Q: The target is a bacterial YheO-like PAS domain protein: MNQTMLKQYSVLVEFLGKTLGPDYEVALHDIGDYTNSIVAIANGHISGRTIGAPMTNLGLNVISDKSYKNKDYKLNYNGVSKDQRILRSSTMFIKDENEELVGMLCINFDDKRYVDITNQILKLCHPDELIEQNSTYESVSSIAAEAESFSGSITEVTTNALKKISSDNNIPIDRLTQDERLHIVDILNQKGIFMLKGAVSEVAKQLHCSEPSIYRYLSKLNKVKED

The starting design is an 87-residue minibinder: GRAALEARRDRLERELLALVKAYIAVYDQQDDGSLPVDSAEFNDLQLEALRRALAIPGTKQDKLDAVKREINRVKRQIREVEARLAQ

Predicted starting complex, target first:
């Protein structure tokens, strides 16, 4: 990134950090040194990263497969906070006049405060009593359950997800077939659970299967998506 | 010849990527020693680089410094090959 771009984007980081507020981390990466790529950051307490932190795995993959050439950004994917909570992450690709990647602007949104407020509202509304009368309210209850699982430990997150899946599909957890395990792993993967430390071990424990089995299920899901 | 230089550059770029992925994984290592990595995202060369990085004695910073020295060595070799290809 040339000095003019660096200066202007560093101002943008500061501006966005102050304007969006403390639940939004904004980080600027320069492509010059992958081990020391963050050159400006606002609200870095969310990820625990500081100036001089390395490139992310997403950034490295985008560079390696050159997928930035087909897109100007990637939106609303799963990131991880320093407290092992799932973040709503987005990255804008910064390109030069030759369409070569020179930087990335990353935004990490921590929705914990909004989840907490949503849960309080749902408790006041007694969602169990309203579900029979309103399909929209049923959807809000599902959101609250997912939000609470993101705020808990890996054990709690996995347990809550399994309880929901068991309830939704009328499947007893202690008698899961291989297809049911694959389905559960698919749902947990879509929620970003496997980005969390210890998730494979905990899911294997709760599903009564081995860790290699979890990796085998994840591999099968990737092959199905390619088809 | 030119084909040999291009093959060497490609090998060095794969080694660089493996070292950088290892560096990021060590940087993200948790206080209890666990790594937030999915082994399915690593090929054999990258897994070997990670194992070697974790085997480096000392603190987390000692490991990062050692891997960074290797990254810089490979970057110099790439620059040398690229200079020859430009002739």
């Amino acid at each position: 990134m040339n000095q003019t771009m660096l200066k202007q984007y560093s101002v943008l980081v500061e501006f966005l950090g102050k304007t969006l507020g403390p639940d939004y981390e904004v980080a600027l990466h320069d492509i010059g040194d992958y081990t020391n790529s963050i050159v400006a950051i606002a609200n870095g307490h969310i990820s625990g990263r500081t100036i001089g932190a390395p490139m992310t795995n997403l950034g490295l993959n985008v560079i390696s497969d050159k997928s930035y050439k087909n897109k100007d950004y990637k939106l609303n994917y799963n990131g991880v906070s320093k407290d092992q909570r799932i973040l709503r992450s987005s990255t804008m690709f910064i390109k030069d006049e030759n369409e070569e990647l020179v930087g990335m602007l990353c935004i990490n949104f921590d929705d914990k405060r909004y989840v907490d407020i949503t849960n309080q509202i749902l408790k006041l509304c007694h969602p169990d009593e309203l579900i029979e009368q309103n399909s929209t309210y049923e959807s809000v209850s599902s959101i609250a359950a997912e939000a609470e699982s993101f705020s808990g430990s890996i054990t709690e997150v996995t347990t809550n997800a399994l309880k929901k899946i068991s309830s939704d599909n009328n499947i007893p957890i202690d008698r899961l077939t291989q297809d049911e395990r694959l389905h559960i792993v698919d749902i947990l993967n879509q929620k970003g659970i496997f980005m969390l430390k210890g998730a494979v071990s905990e899911v294997a424990k709760q599903l009564h299967c081995s860790e290699p089995s979890i990796y085998r299920y994840l591999s099968k899901l990737n092959k199905v998506k390619e088809d | 010849g030119r084909a040999a230089l291009e093959a060497r550059r490609d090998r060095l770029e794969r080694e660089l990527l493996a070292l950088v992925k290892a560096y990021i994984a060590v940087y993200d290592q948790q206080d209890d020693g666990s790594l937030p990595v999915d082994s399915a995202e690593f090929n054999d060369l990258q897994l070997e680089a990670l194992r070697r990085a974790l085997a480096i004695p000392g603190t987390k910073q000692d490991k990062l410094d050692a891997v960074k020295r290797e990254i810089n060595r490979v970057k110099r070799q790439i620059r040398e090959v690229e200079a020859r290809l430009a002739q």

Where do they meet?

A: Mainly along binder helix 1. Its L17, V20, K21 and I24 gather around target L60, while Y23 and Y27 lie against target P54. These contacts and all the effects below are predictions, and real binding may differ.

Q: Would the binder mutations Y23R/D28K be worth keeping?

A: No, predicted binding declines sharply. Y23 packed on target T35 and P54, and D28 formed a salt bridge with target R49. No reliable pose emerges, but adding positive charges near that arginine plausibly causes repulsion.

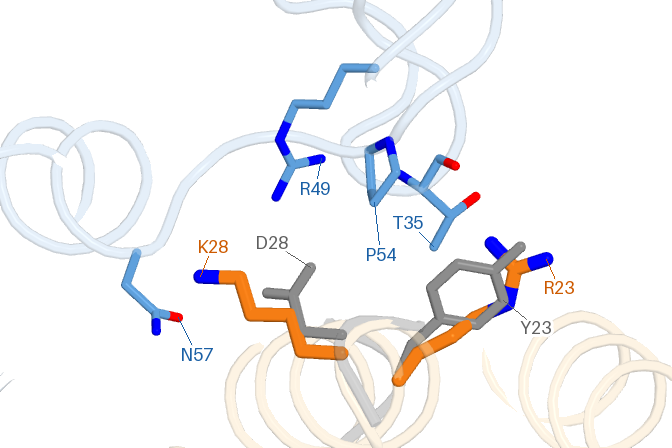
Y23R/D28K on the earlier pose near target T35, R49 and P54, with old side chains gray, new ones orange and target residues blue. In every panel, a dashed line is a polar contact in that particular model; only those that persist from model to model count as bonds in the text.

Q: Does L17F/S39V improve binding, or is it a liability?

A: It improves predicted binding and becomes the running best. The larger F17 keeps leucine's contact with target L60 and adds S64, while V39 grazes target M195 and its neighbors. The pose also shifts, bringing binder D38 onto target N57, so the credit is hard to assign.

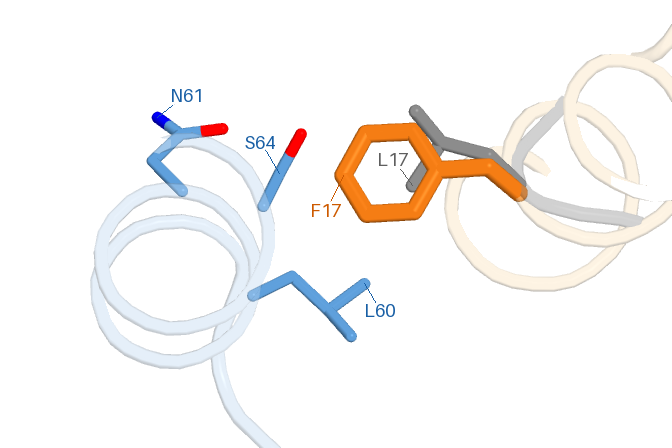
L17F near target L60, N61 and S64, with the old binder laid onto the new pose.

Q: Could Y27E/F42L weaken the interaction?

A: Yes, it is expected to weaken it greatly. Y27 covered target A53 and P54, and F42 touched target N57. The new pose is uncertain, but a charged glutamate probably suits the nonpolar alanine and proline poorly.

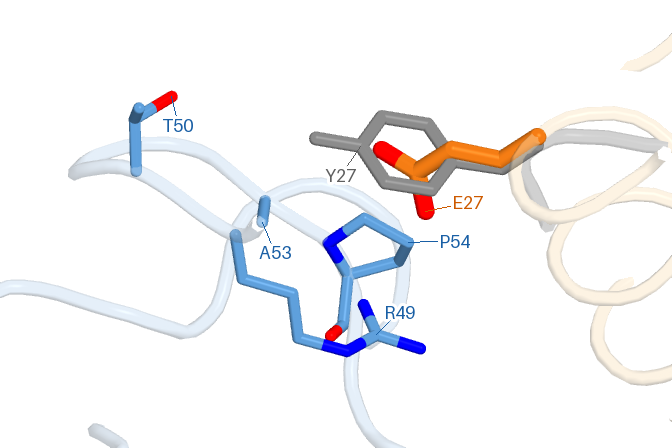
Y27E on the earlier pose near target A53 and P54.

Q: Would Y23L/S34M be worth adopting?

A: No, modelled binding declines. M34 adds target L196 to serine's contact with K197, but L23 holds only target T35 and loses P54. Leucine may be too short to span both as tyrosine does.

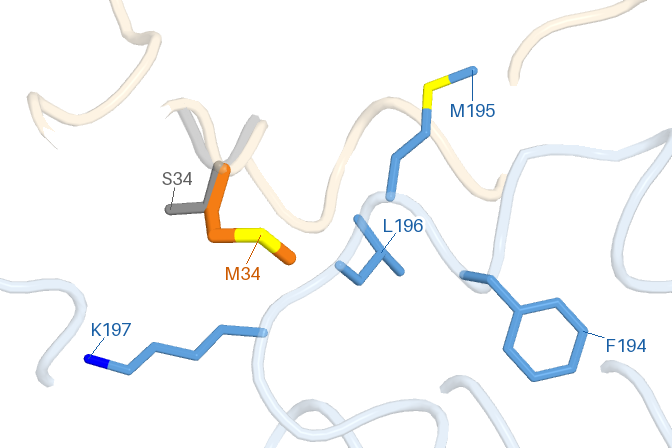
S34M beside target L196 and K197.

Q: Is Y27H/L35V a help or a liability?

A: A predicted liability, with no dependable pose. Y27 rested on target A53 and P54, and L35 on target M195. The smaller replacements may cover these nonpolar surfaces less well.

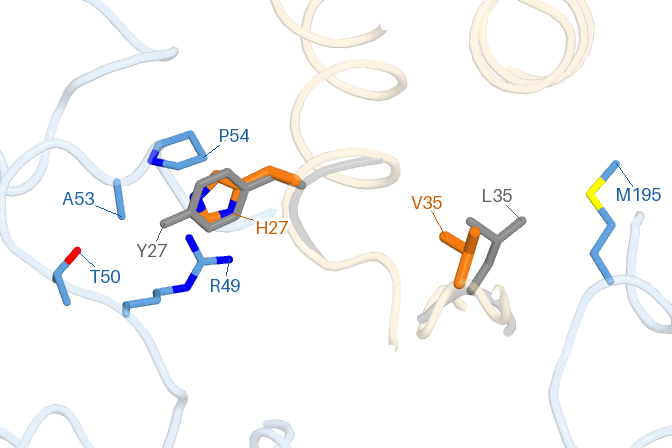
Y27H/L35V on the earlier pose near target A53, P54 and M195.

Q: Could V20A/I24M weaken binding?

A: Unlikely; it is predicted to strengthen it greatly, and becomes the running best. A20 retains valine's contacts with target Y34 and L60. M24 touches only target N57, where isoleucine spread from P54 to L60, but binder F17 gains target Y34 and I63. A smaller residue at 20 may let the helix settle better, though neither mutation is tested alone.

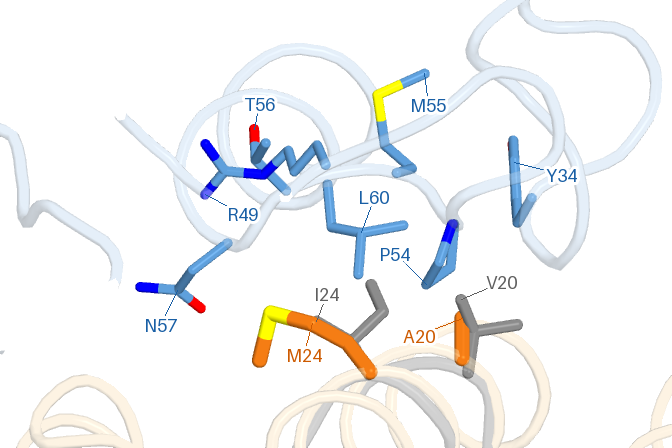
V20A/I24M near target Y34, N57 and L60.

Q: Would A20I/D38H be worth keeping?

A: No, computed binding falls steeply. I20 still meets target Y34 and L60, and H38 still meets target N57, so the contacts don't explain it. Crowding at 20 is one possibility.

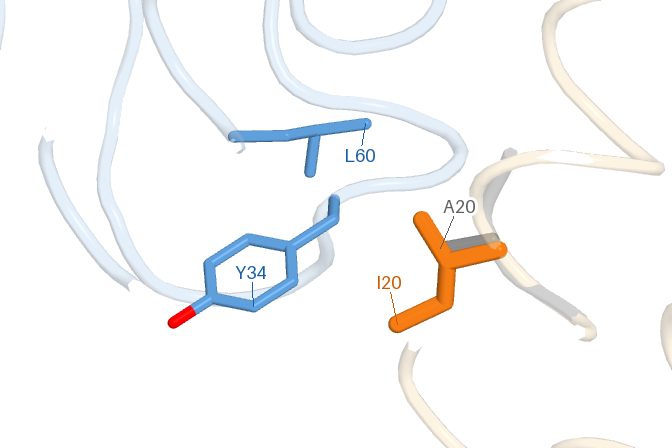
A20I beside target Y34 and L60.

Q: Does A20F/Y27F help or hurt?

A: It hurts predicted binding badly. F27 preserves the packing on target A53 and P54, but F20 trades target L60 for T35, and binder F17 loses target Y34 and I63. That suggests too much bulk at 20, although the lost hydroxyl at 27 could matter too.

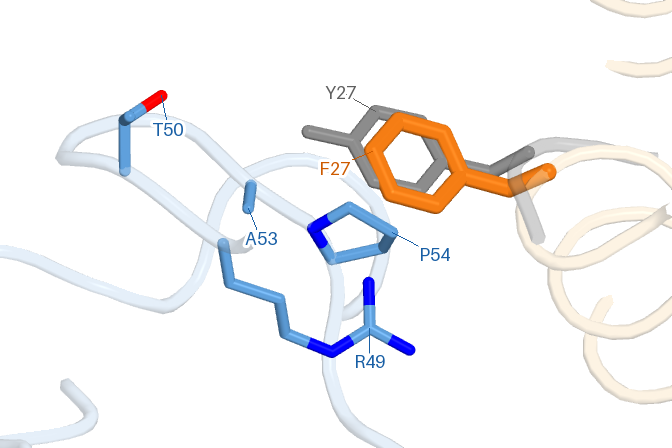
Y27F near target R49, T50, A53 and P54.

Q: Could F17Q/P36I weaken the interaction?

A: Yes, a large loss is expected. Q17 stays on target L60 and hydrogen-bonds to its backbone, but gives up Y34, I63 and S64. I36 reaches target V80, which apparently cannot make up for the ring's packing.

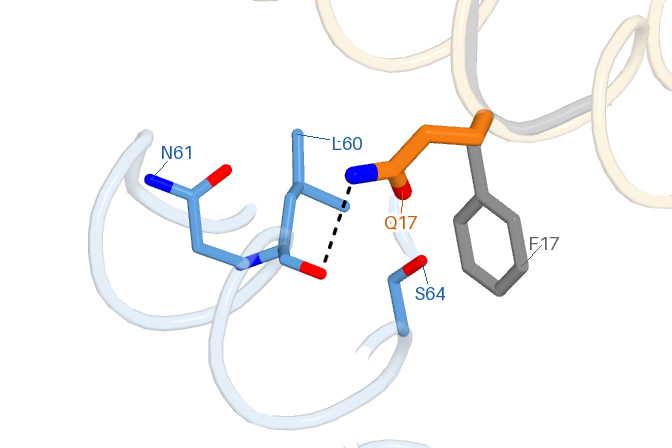
F17Q near target L60 and S64, with the old binder laid onto the new pose.

Q: Would Y23G/I71T be worth adopting?

A: No, predicted binding drops heavily. T71 sits more firmly on target T35, but G23 loses that residue and hardly reaches target P54. Glycine removes the ring and may also destabilize helix 1.

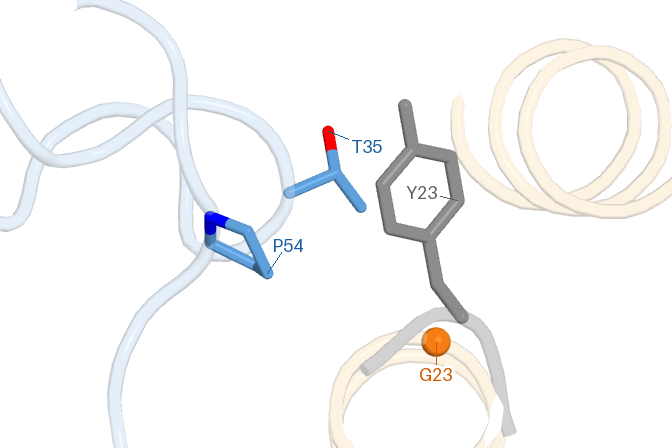
Y23G beside target T35 and P54.

Q: Is Y27M/E41N/K68N an improvement or a liability?

A: A major liability in the predictions. Y27's packing on target A53 and P54 disappears, as do E41's hydrogen bond to target N57 and K68's salt bridge with target D33. No replacement finds a lasting partner, and any of these losses could contribute.

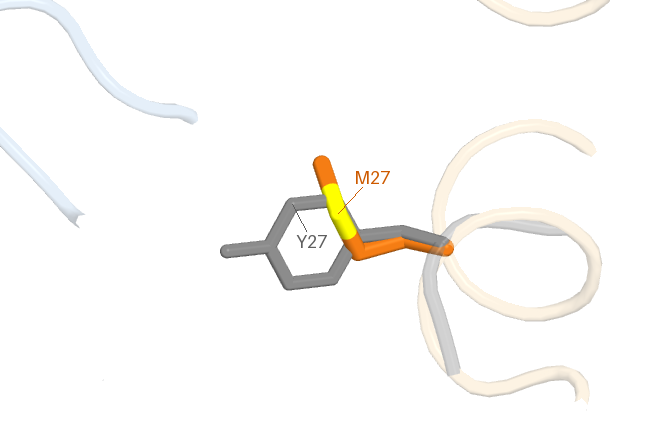
Y27M, with the old binder laid onto the new pose and no target residue close enough to draw.

Q: Could F17I/D38E/K60R weaken binding?

A: Unlikely; it is expected to strengthen it, and becomes the running best. I17 keeps only target S64, while the longer E38 adds target V80 to N57. R60, where lysine had no steady partner, approaches the like charge of target K82. However, binder D28 gains a salt bridge to K82 and binder Y27 a backbone hydrogen bond, so these gains may outweigh the costs.

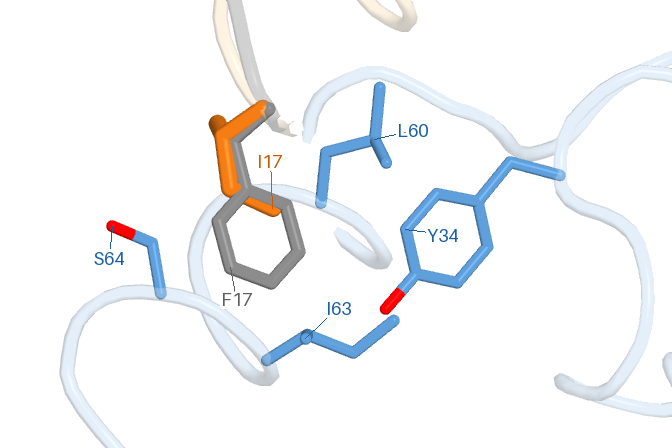
F17I near target Y34, L60, I63 and S64, with the old binder laid onto the new pose.

Q: Would A20T/M24V be worth keeping?

A: No, modelled binding declines. T20 keeps target Y34 and L60, while V24 exchanges target T56 and N57 for P54. Both new side chains branch next to the backbone, which may fit this stretch of helix less well.

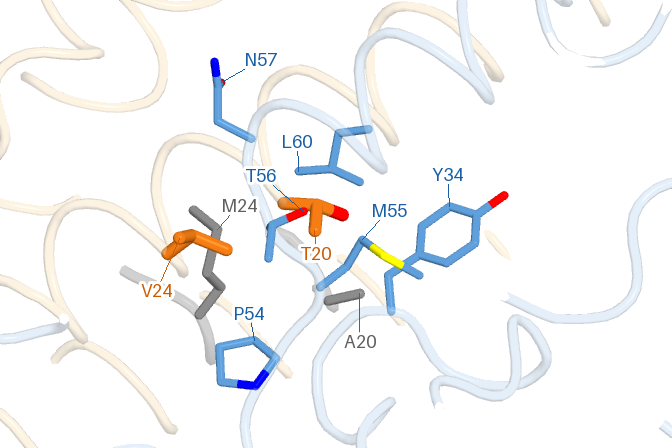
A20T/M24V near target Y34, P54, N57 and L60.

Q: Does N43H/L47R improve binding or impair it?

A: Neither; it is predicted to be about neutral, so the running best stays. N43 only brushed target E226, and L47 target S219. Their replacements make no steady contact, so there was probably little to lose.

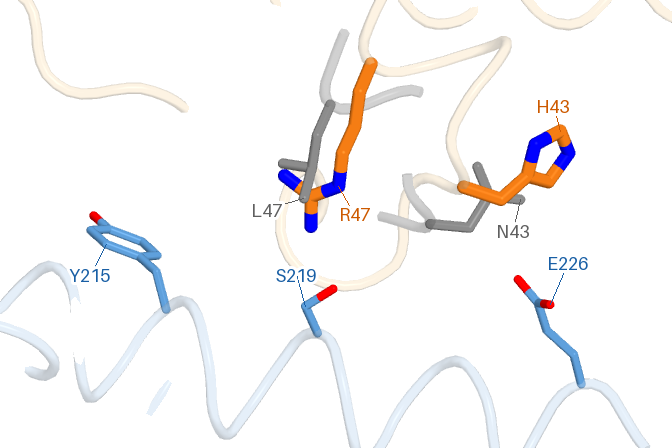
N43H/L47R near target Y215, S219 and E226.

Q: Could Y27R/D32L/D44E weaken the interaction?

A: Yes, severely, by prediction. D32 was peripheral, but Y27 engaged target A53, P54 and K82, and D44 bonded to target S219 and K223. Losing the ring is a plausible cause, though there is no trustworthy pose to confirm it.

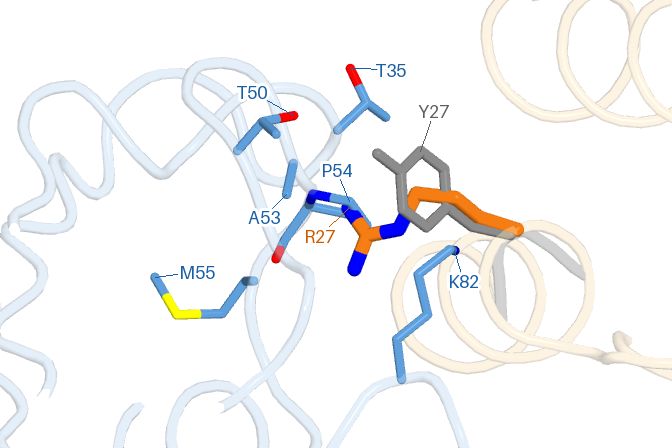
Y27R on the earlier pose near target A53, P54 and K82.

Q: Would Y27P/Q30S/K68L be worth adopting?

A: No, predicted binding falls sharply, and the binder cannot be placed with confidence. Proline removes the ring and may distort helix 1. Serine may not reach the backbone of target K82 as Q30 did, and leucine cannot replace K68's salt bridge with target D33.

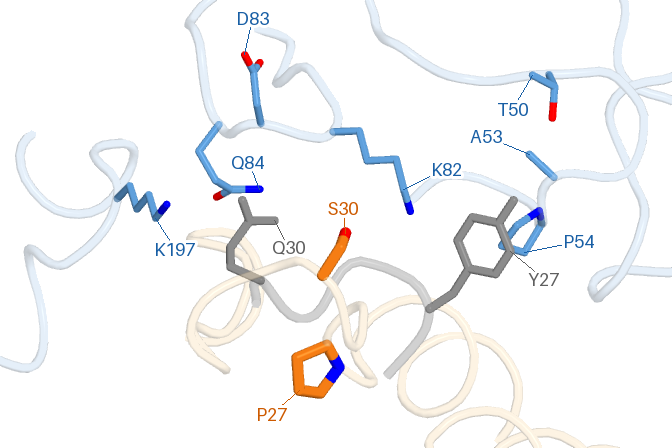
Y27P/Q30S on the earlier pose near target P54, K82 and Q84.

Q: Which design is best overall?

A: The one carrying L17I/V20A/I24M/D38E/S39V/K60R relative to the start. It has a confidently modelled interface and far better predicted binding: GRAALEARRDRLERELIALAKAYMAVYDQQDDGSLPVEVAEFNDLQLEALRRALAIPGTRQDKLDAVKREINRVKRQIREVEARLAQ

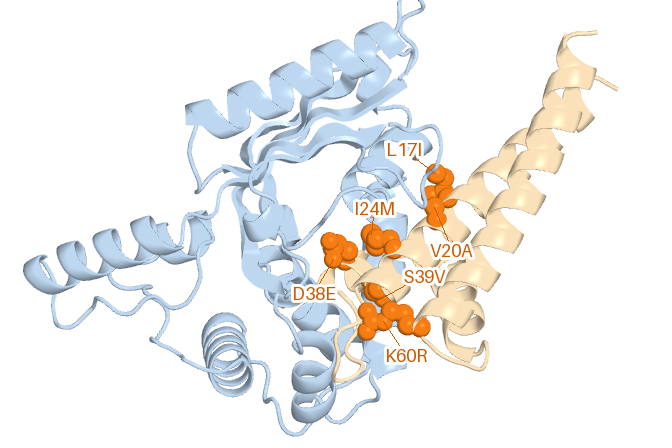
The final complex, with the target pale blue, the binder pale orange and side chains that differ from the start as orange spheres.

Q: What does this target want from a binder?

A: The predictions favor a helix with tyrosines at 23 and 27 against target P54, a small alanine at 20 facing target Y34 and L60, methionine at 24 beside target N57, and a hydrophobic residue at 17. Around this core, the favored design pairs D28 with target R49 and K82, E38 and E41 with target N57, D44 with target K223, and K68 with target D33.

They disfavor replacing either tyrosine, enlarging 20, making 17 polar or reversing the charge at 28. Because the mutations come in groups, each of these preferences is an inference.